The starting design is a 65-residue helical minibinder, modelled against a GNAT-family acetyltransferase from Bacteriovorax sp. Seq25_V. None of the binders here has been made or tested, so all structures and binding effects are predictions.

Target: MTENSKVVLRKLDTKYIDEYFEMINSLEVHEMTEPNTLFKPFSYEEIKDWLDCLEGKDNRKDFAIVLEDIETFVGEVVLNEIKDKCCNLRIALLPIFFNKGYGTQAIKLAIQYATNELNLERIELDVYNINQRGIRVYKKCGFEEVSKIKISDDLYEIRMSLEKV

Starting design: MDGFPRPDLSPVERRKLANPLARVEERLRERGASEEAIAAVRHRFRHADPSKSQRDLIEEMAAYL

The predicted pose of the binder on its target:
Amino acid sequence: MTENSKVVLRKLDTKYIDEYFEMINSLEVHEMTEPNTLFKPFSYEEIKDWLDCLEGKDNRKDFAIVLEDIETFVGEVVLNEIKDKCCNLRIALLPIFFNKGYGTQAIKLAIQYATNELNLERIELDVYNINQRGIRVYKKCGFEEVSKIKISDDLYEIRMSLEKV
Amino acid sequence: MDGFPRPDLSPVERRKLANPLARVEERLRERGASEEAIAAVRHRFRHADPSKSQRDLIEEMAAYL
Repeated sequence: MTENSKVVLRKLDTKYIDEYFEMINSLEVHEMTEPNTLFKPFSYEEIKDWLDCLEGKDNRKDFAIVLEDIETFVGEVVLNEIKDKCCNLRIALLPIFFNKGYGTQAIKLAIQYATNELNLERIELDVYNINQRGIRVYKKCGFEEVSKIKISDDLYEIRMSLEKV
Repeated sequence: MDGFPRPDLSPVERRKLANPLARVEERLRERGASEEAIAAVRHRFRHADPSKSQRDLIEEMAAYL
């Protein structure tokens, strides 16, 4: 029997601020998203200001990923730079929810939203080569590498695309 | 602000631009660029045309690296 609950996507707003703040300031998230930089936590105030301003932005959709049964915050998934039937995707989870299939579920829900509600035809993302867990999840969701940008000697930003949205 | 005056971007997204720009500045300094020249490059990226994608900006920055 799996202990993993079904995830759903909710509107990201300030009701999730404490969990969101914990997620983006975790060392594990920093290591995969800002490699080779000093750890500089985001302030609570700047995160509150951002979440307060999300409503009304028309080139993005910011979702909280929550467990359906008790609305536990798991992470965020974002469709941004929505333009010309294309968008960018990014996702982050609280580290305690890694490796439970929640990222895969959330990305598949975001793809369904992009297709059904936004009529998009392509979704792109960037992921650092060191984030092998993320890359495996994206490949499982149908994304394929299309290019990479060298950042430093051992660090590349890999561009992945899903064309059959 | 995290070095980018882009209120349309999340703090995480602004940081994703600020980090490679800091690397560009460091690289220019290593190559002997003056602080005035480095400030000009910083200003160019911080005030780039908002129609450019974040990916395009990062690619332009990478050309300095």

On the binder's first helix, P11 nestles among target F42, E46, I47 and W50, and V12 meets target I24 and F42. E13 forms salt bridges with target R60 and R90, while R15 and N19 engage target E34. On the third helix, Q54 hydrogen-bonds to target E81, and R55 pairs with target E124 and D126.

Residues belong to the binder unless marked as the target's. Each design is compared with the parent, the best design so far, which is initially the starting design.

Q: What happens with S10W and P11W, at the entry to the first helix?

A: The result is a large predicted loss. In the parent, S10 lies against target W50 and hydrogen-bonds to target R90, while P11 fills a mostly hydrophobic site. The mutant cannot be placed reliably. The tryptophans may be too bulky, but their separate effects are unknown.

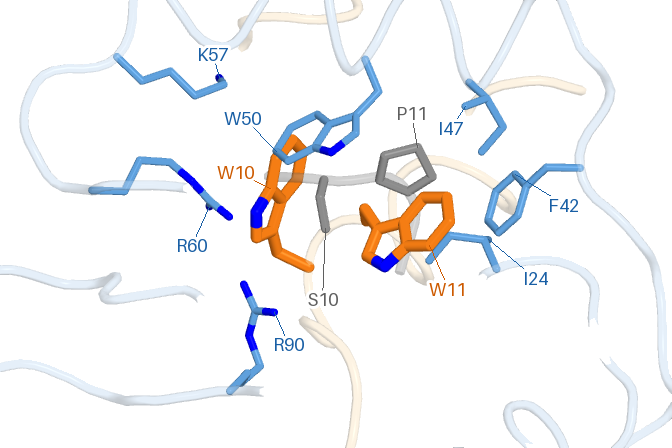
S10W and P11W near target F42, W50 and R90, with old side chains gray, new ones orange and target residues blue. Throughout, dashed lines are the polar contacts of just the one model drawn; the discussion ignores those that don't recur across predictions.

Q: How does a design with R23Y and S53E fare?

A: It scores far below the parent. R23, on the first helix, rests on target I151, and loop residue S53 grazes target E81. No dependable binding mode emerges afterward. A glutamate beside target E81 could be repelled, or the tyrosine could fit poorly.

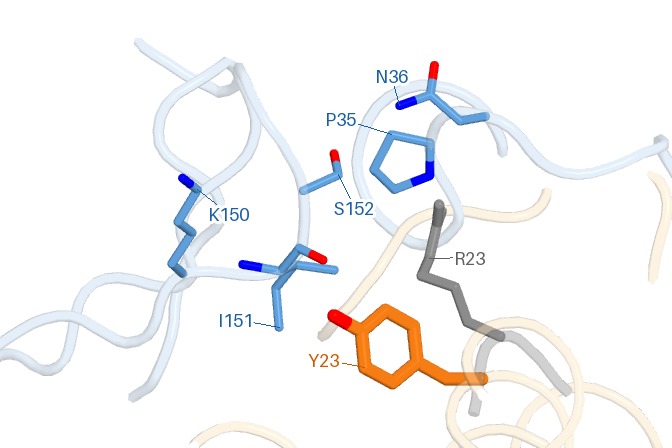
R23Y, overlaid on the parent's pose, near target P35, N36 and I151.

Q: What do P11L and E13Q do on the first helix?

A: They are expected to reduce affinity sharply. Leucine replaces the compact ring lying against target F42 and W50, and glutamine removes the charge that pairs with target R60 and R90. The new pose is uncertain, and either change could be responsible.

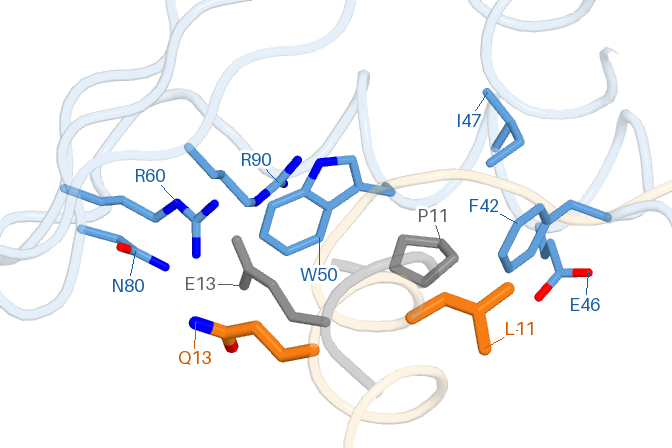
P11L and E13Q, overlaid on the parent's pose, with target F42, W50, R60 and R90.

Q: What follows from D2S and D8L in the N-terminal loop?

A: The design is predicted to bind far worse. D2 has no lasting contact in the parent, and D8 only brushes target W50, K57 and R60, yet the mutant finds no convincing pose. Removing acids near a basic patch might matter, but such light contacts do not explain the size of the loss.

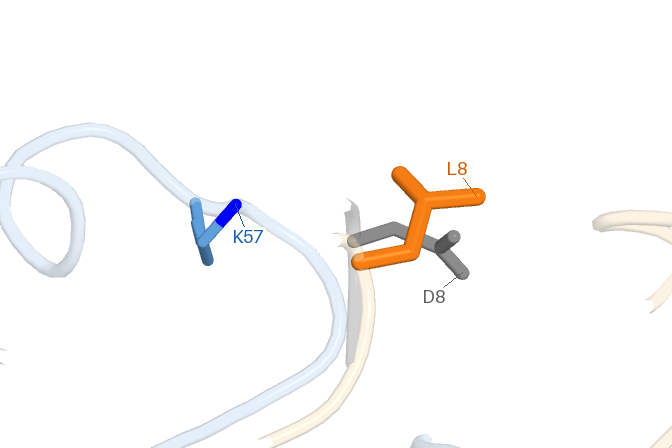
D8L beside target K57.

Q: How do S10G and Q54N compare with the parent?

A: They bring a predicted loss. G10 gives up the hydrogen bond to target R90 and only skims target W50 and R60. N54 keeps the backbone hydrogen bond to target E81 but loses glutamine's other interactions there. Packing also loosens between P11 and target E46 and between V12 and target F42, so both shortened residues may contribute.

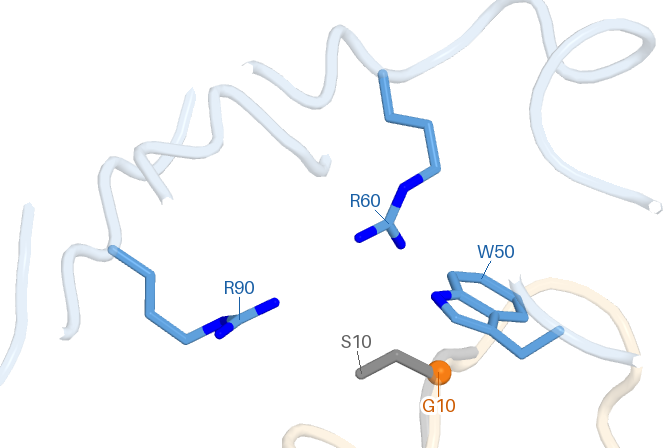
S10G with target W50, R60 and R90.

Q: What is the effect of P7Y in the N-terminal loop and I58K on the third helix?

A: Predicted binding is about unchanged, and the parent stays. Y7, like the proline, only grazes target K57. Where I58 makes faint contact, K58 forms salt bridges with target D126 and E157. Meanwhile, K16 replaces R15 in the salt bridge to target E34, and L65 leaves target I151. These changes may offset one another.

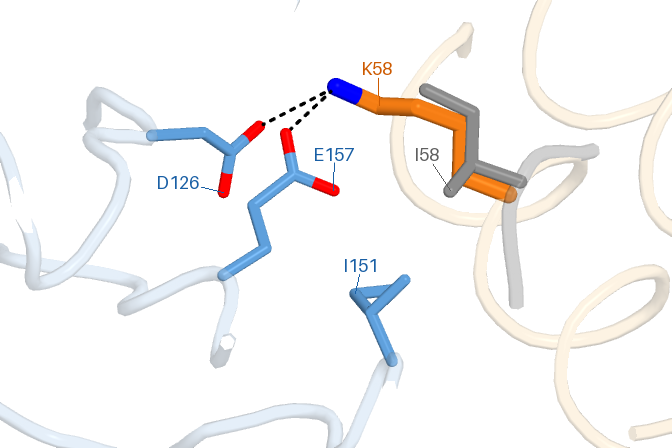
I58K with target D126, I151 and E157.

Q: What if S10G is combined with E13Y?

A: A large loss is predicted. The parent reaches target R90 through both S10 and E13, and E13 also engages target R60 and N80. Glycine has no hydroxyl, and neutral tyrosine cannot supply the salt bridges, which may be why no reliable pose results.

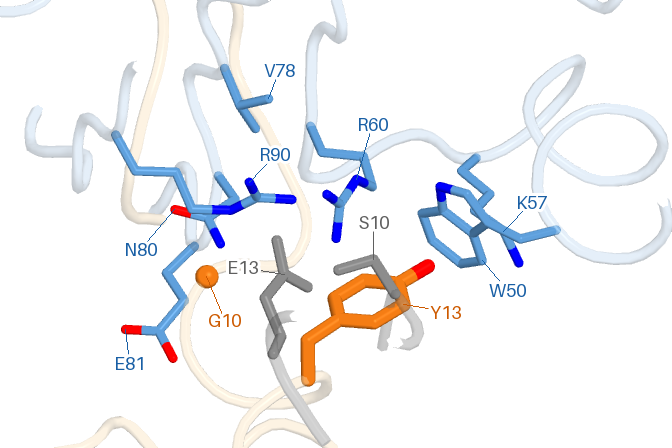
S10G and E13Y, overlaid on the parent's pose, near target W50, R60, N80 and R90.

Q: How does the third helix respond to Q54T and R55W?

A: This is a predicted gain, and the design becomes the parent. T54 retains the hydrogen bonding to target E81. R55 has salt bridges, but also sits close to the like charge of target R159. W55 instead lies across target D126, I149, E157, I158 and R159, and K16 now pairs with target D126 and E157. Broader packing and less repulsion plausibly outweigh the loss of the S10 bond to target R90 and the L65 contact with target I151, though neither mutation is tested alone.

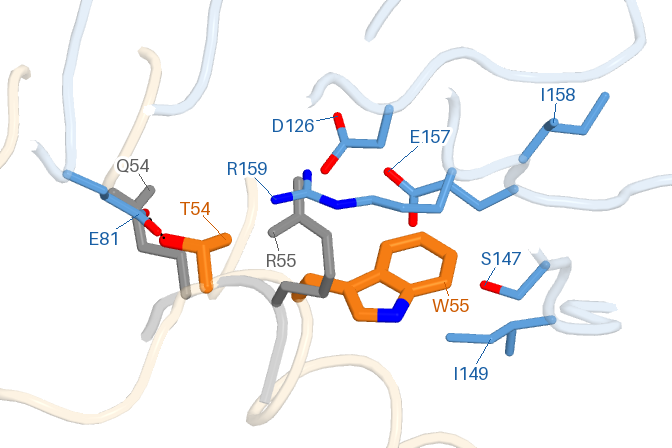
Q54T and R55W with target E81, D126, I149, E157 and R159.

Q: What do the loop mutations P7G and D49P do to this parent?

A: The design scores far below it. The backbone of P7 hydrogen-bonds to target K57 in the parent, while D49 makes no stable contact. The mutant's placement is unresolved. Glycine loosens a backbone and proline constrains it, so altered loop shape is possible, but the contacts offer no clear cause.

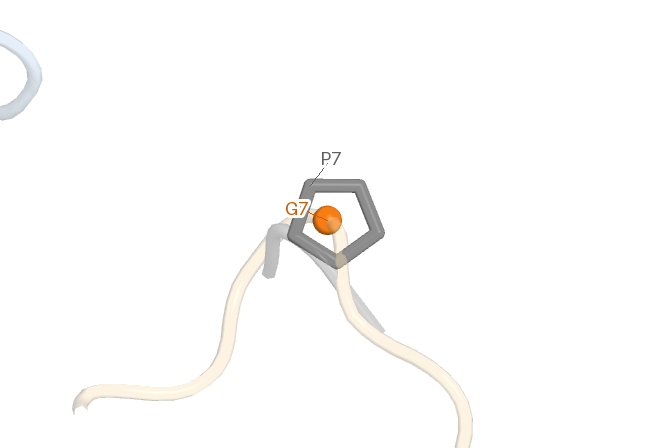
P7G, with no target residue near enough to draw.

Q: And P7G paired with N19G?

A: This design is predicted to bind worse. G7 keeps the backbone bond to target K57, so that bond does not require proline. G19 loses the hydrogen bond to target E34, and P11 slips from target E46, although L65 regains target I151. Glycine may also destabilize the first helix.

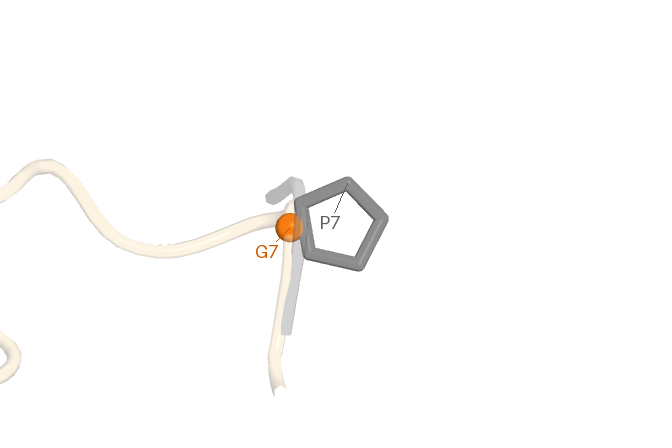
The P7G site, with no target residue within drawing range.

Q: Where do R23L and E59H leave the design?

A: It scores about level with the parent, and is not kept. Like the arginine, L23 only brushes target I151, and H59 rests on target I149 as the glutamate does. L65 returns to target I151 without an evident net benefit.

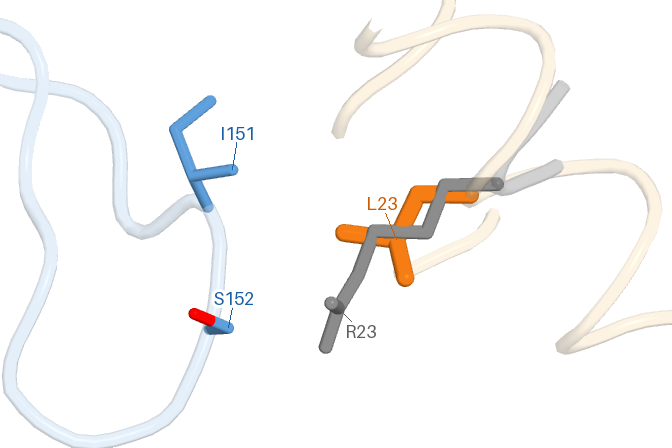
R23L near target I151 and S152.

Q: What comes of E13T and R15K?

A: Affinity is expected to fall steeply. Threonine lacks the reach and charge that E13 offers target R60 and R90. Lysine stays positive, but may not reproduce the way R15 engages target E34, F42 and the backbone of target K40. Without a trustworthy pose, both explanations are inferences.

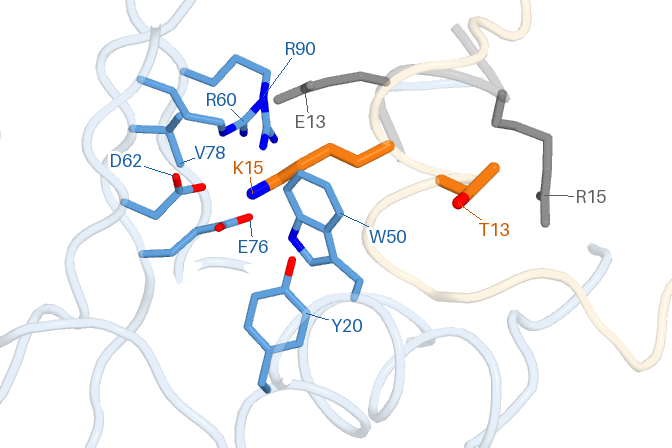
E13T and R15K, overlaid on the parent's pose, with target W50, R60 and R90.

Q: How does R23L fare alongside A33E?

A: The pair is expected to enhance affinity, and both mutations join the parent. L23 still only skims target I151, loop position 33 has no steady contact before or after, and L65 again settles on target I151. That contact also returns with R23L and E59H, which score level, so the contacts do not explain this gain.

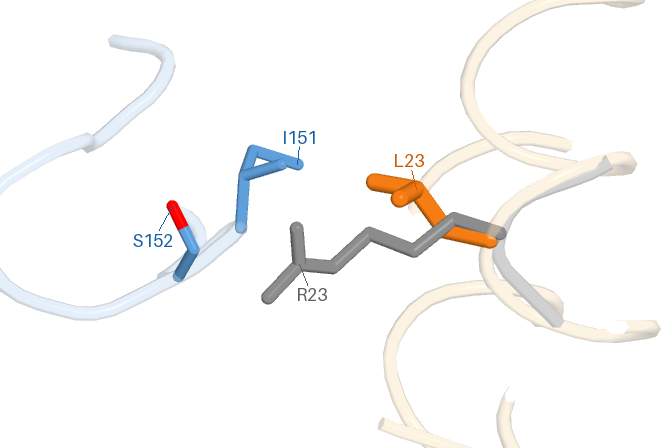
R23L beside target I151 and S152.

Q: What is the outcome of E13A with A62K?

A: The design is predicted to bind much worse. Alanine cannot make the salt bridges to target R60 and R90 or the side-chain hydrogen bond to target N80. On the third helix, A62 lightly meets target I149 and K150, so lysine could add repulsion there. No credible pose is available to distinguish these effects.

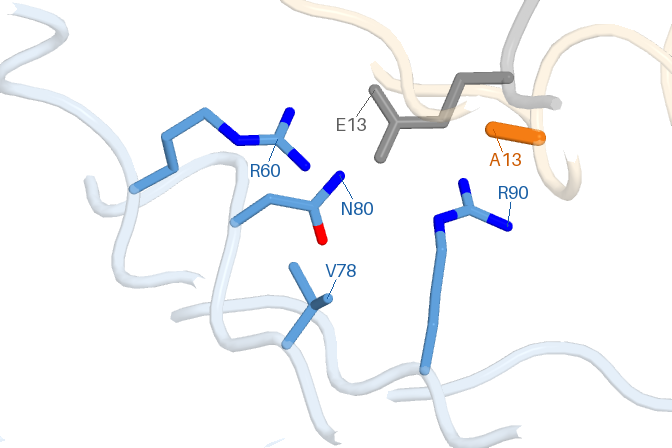
E13A with target R60, V78, N80 and R90.

Q: What about P20I, on the first helix, together with D49P?

A: There is no clear predicted change, so the parent stands. Unlike the proline, I20 just reaches target Y128 and E157. K16 gains packing on target Y128 and T54 on target E81, while W55 loses target I158. P49 makes no steady contact and is tolerated here, in contrast to the design pairing it with P7G.

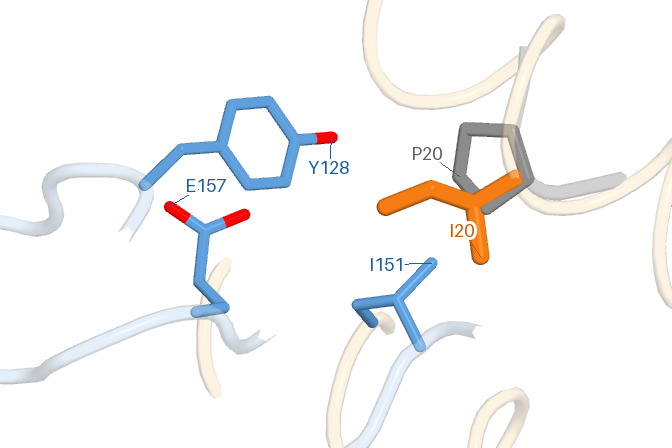
P20I near target Y128, I151 and E157.

Q: What happens when P20I comes with R46T?

A: This design also scores about the same as the parent and is set aside. I20 grazes target Y128, and position 46, on the second helix, stays off the interface. The shifts at K16, T54 and W55 recur, suggesting that they follow from P20I, and P11 loses its packing on target E46.

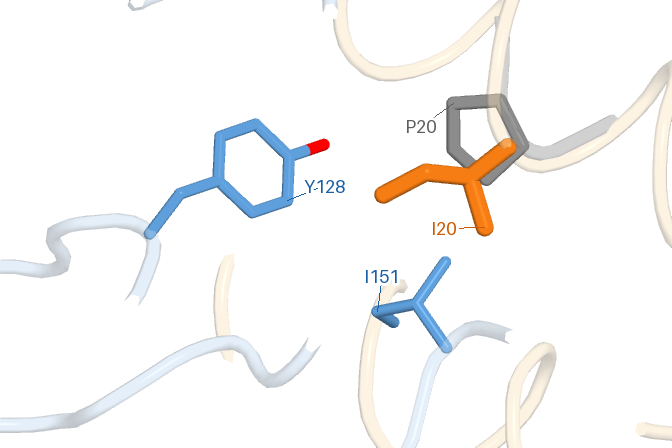
P20I with target Y128 and I151.

Q: How do D8N and L9F affect the design?

A: They produce a large predicted loss. N8 keeps the loop's backbone bond to target R60 and adds packing on target K57. L9 faintly contacts target W50, whereas F9 leans on target E81, and P11 loses target E46. These contacts account poorly for the drop, although removing the D8 charge near basic residues may contribute, as it might with D8L.

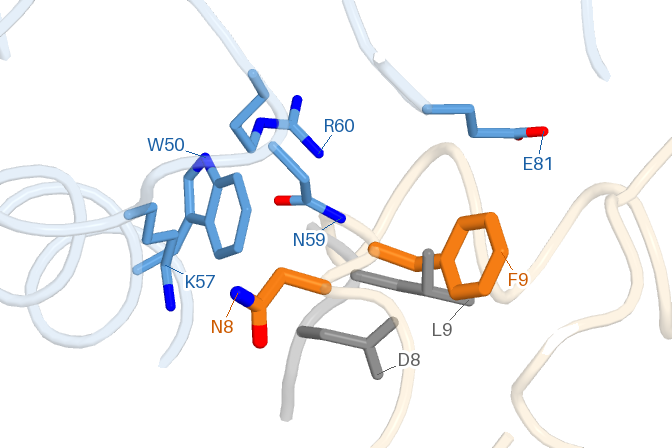
D8N and L9F with target W50, K57, R60 and E81.

Q: What results from P11W and W55I?

A: The design scores far below the parent, which is retained. Tryptophan may overfill the P11 site among target F42, I47 and W50, while isoleucine would cover less of the strand surface around target I149 and R159 than W55 does. The mutant has no well-defined pose, so the causes remain unsettled.

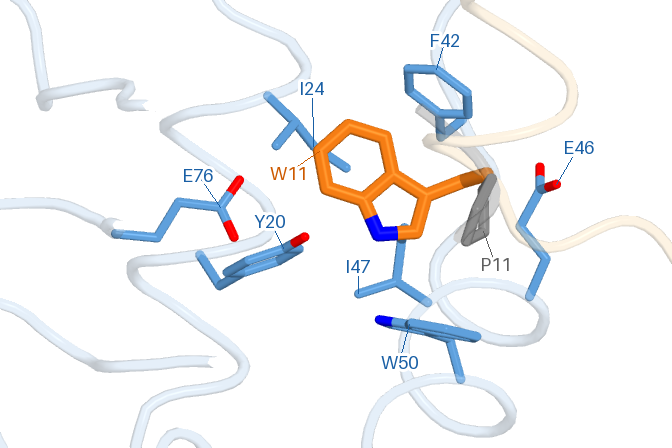
P11W, overlaid on the parent's pose, among target I24, F42, I47 and W50.

The best design overall carries R23L, A33E, Q54T and R55W. It scores far above the starting design, and its interface is predicted with confidence.

Final design: MDGFPRPDLSPVERRKLANPLALVEERLRERGESEEAIAAVRHRFRHADPSKSTWDLIEEMAAYL

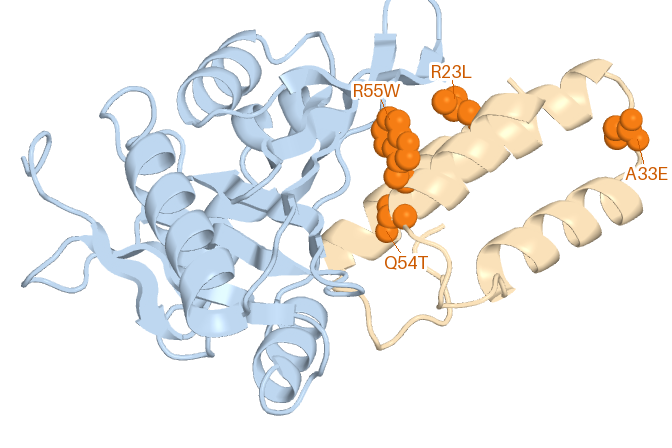
The final complex, with the target pale blue, the binder pale orange and side chains that differ from the start as orange spheres.

The predictions favor a binder that combines compact hydrophobic packing with matched charges. On the first helix, that means proline at 11 against target F42, I47 and W50, with V12 alongside, and glutamate at 13 for target R60 and R90. Every design replacing P11 or E13 scores far worse, although each also carries another mutation. R15 and N19 supply polar partners for target E34, and K16 offers positive charge to target D126 and E157.

On the third helix, the favored pairing is a hydrogen-bonding threonine at 54 for target E81 and a broad aromatic at 55 over target I149 and R159. L23 and E33 are favored together for unclear reasons, while positions 20, 46, 58 and 59 tolerate the substitutions tried. The predictions argue against bulky residues at 10 and 11, removing the acid at 8 or 13, and introducing glycine in or just before the first helix.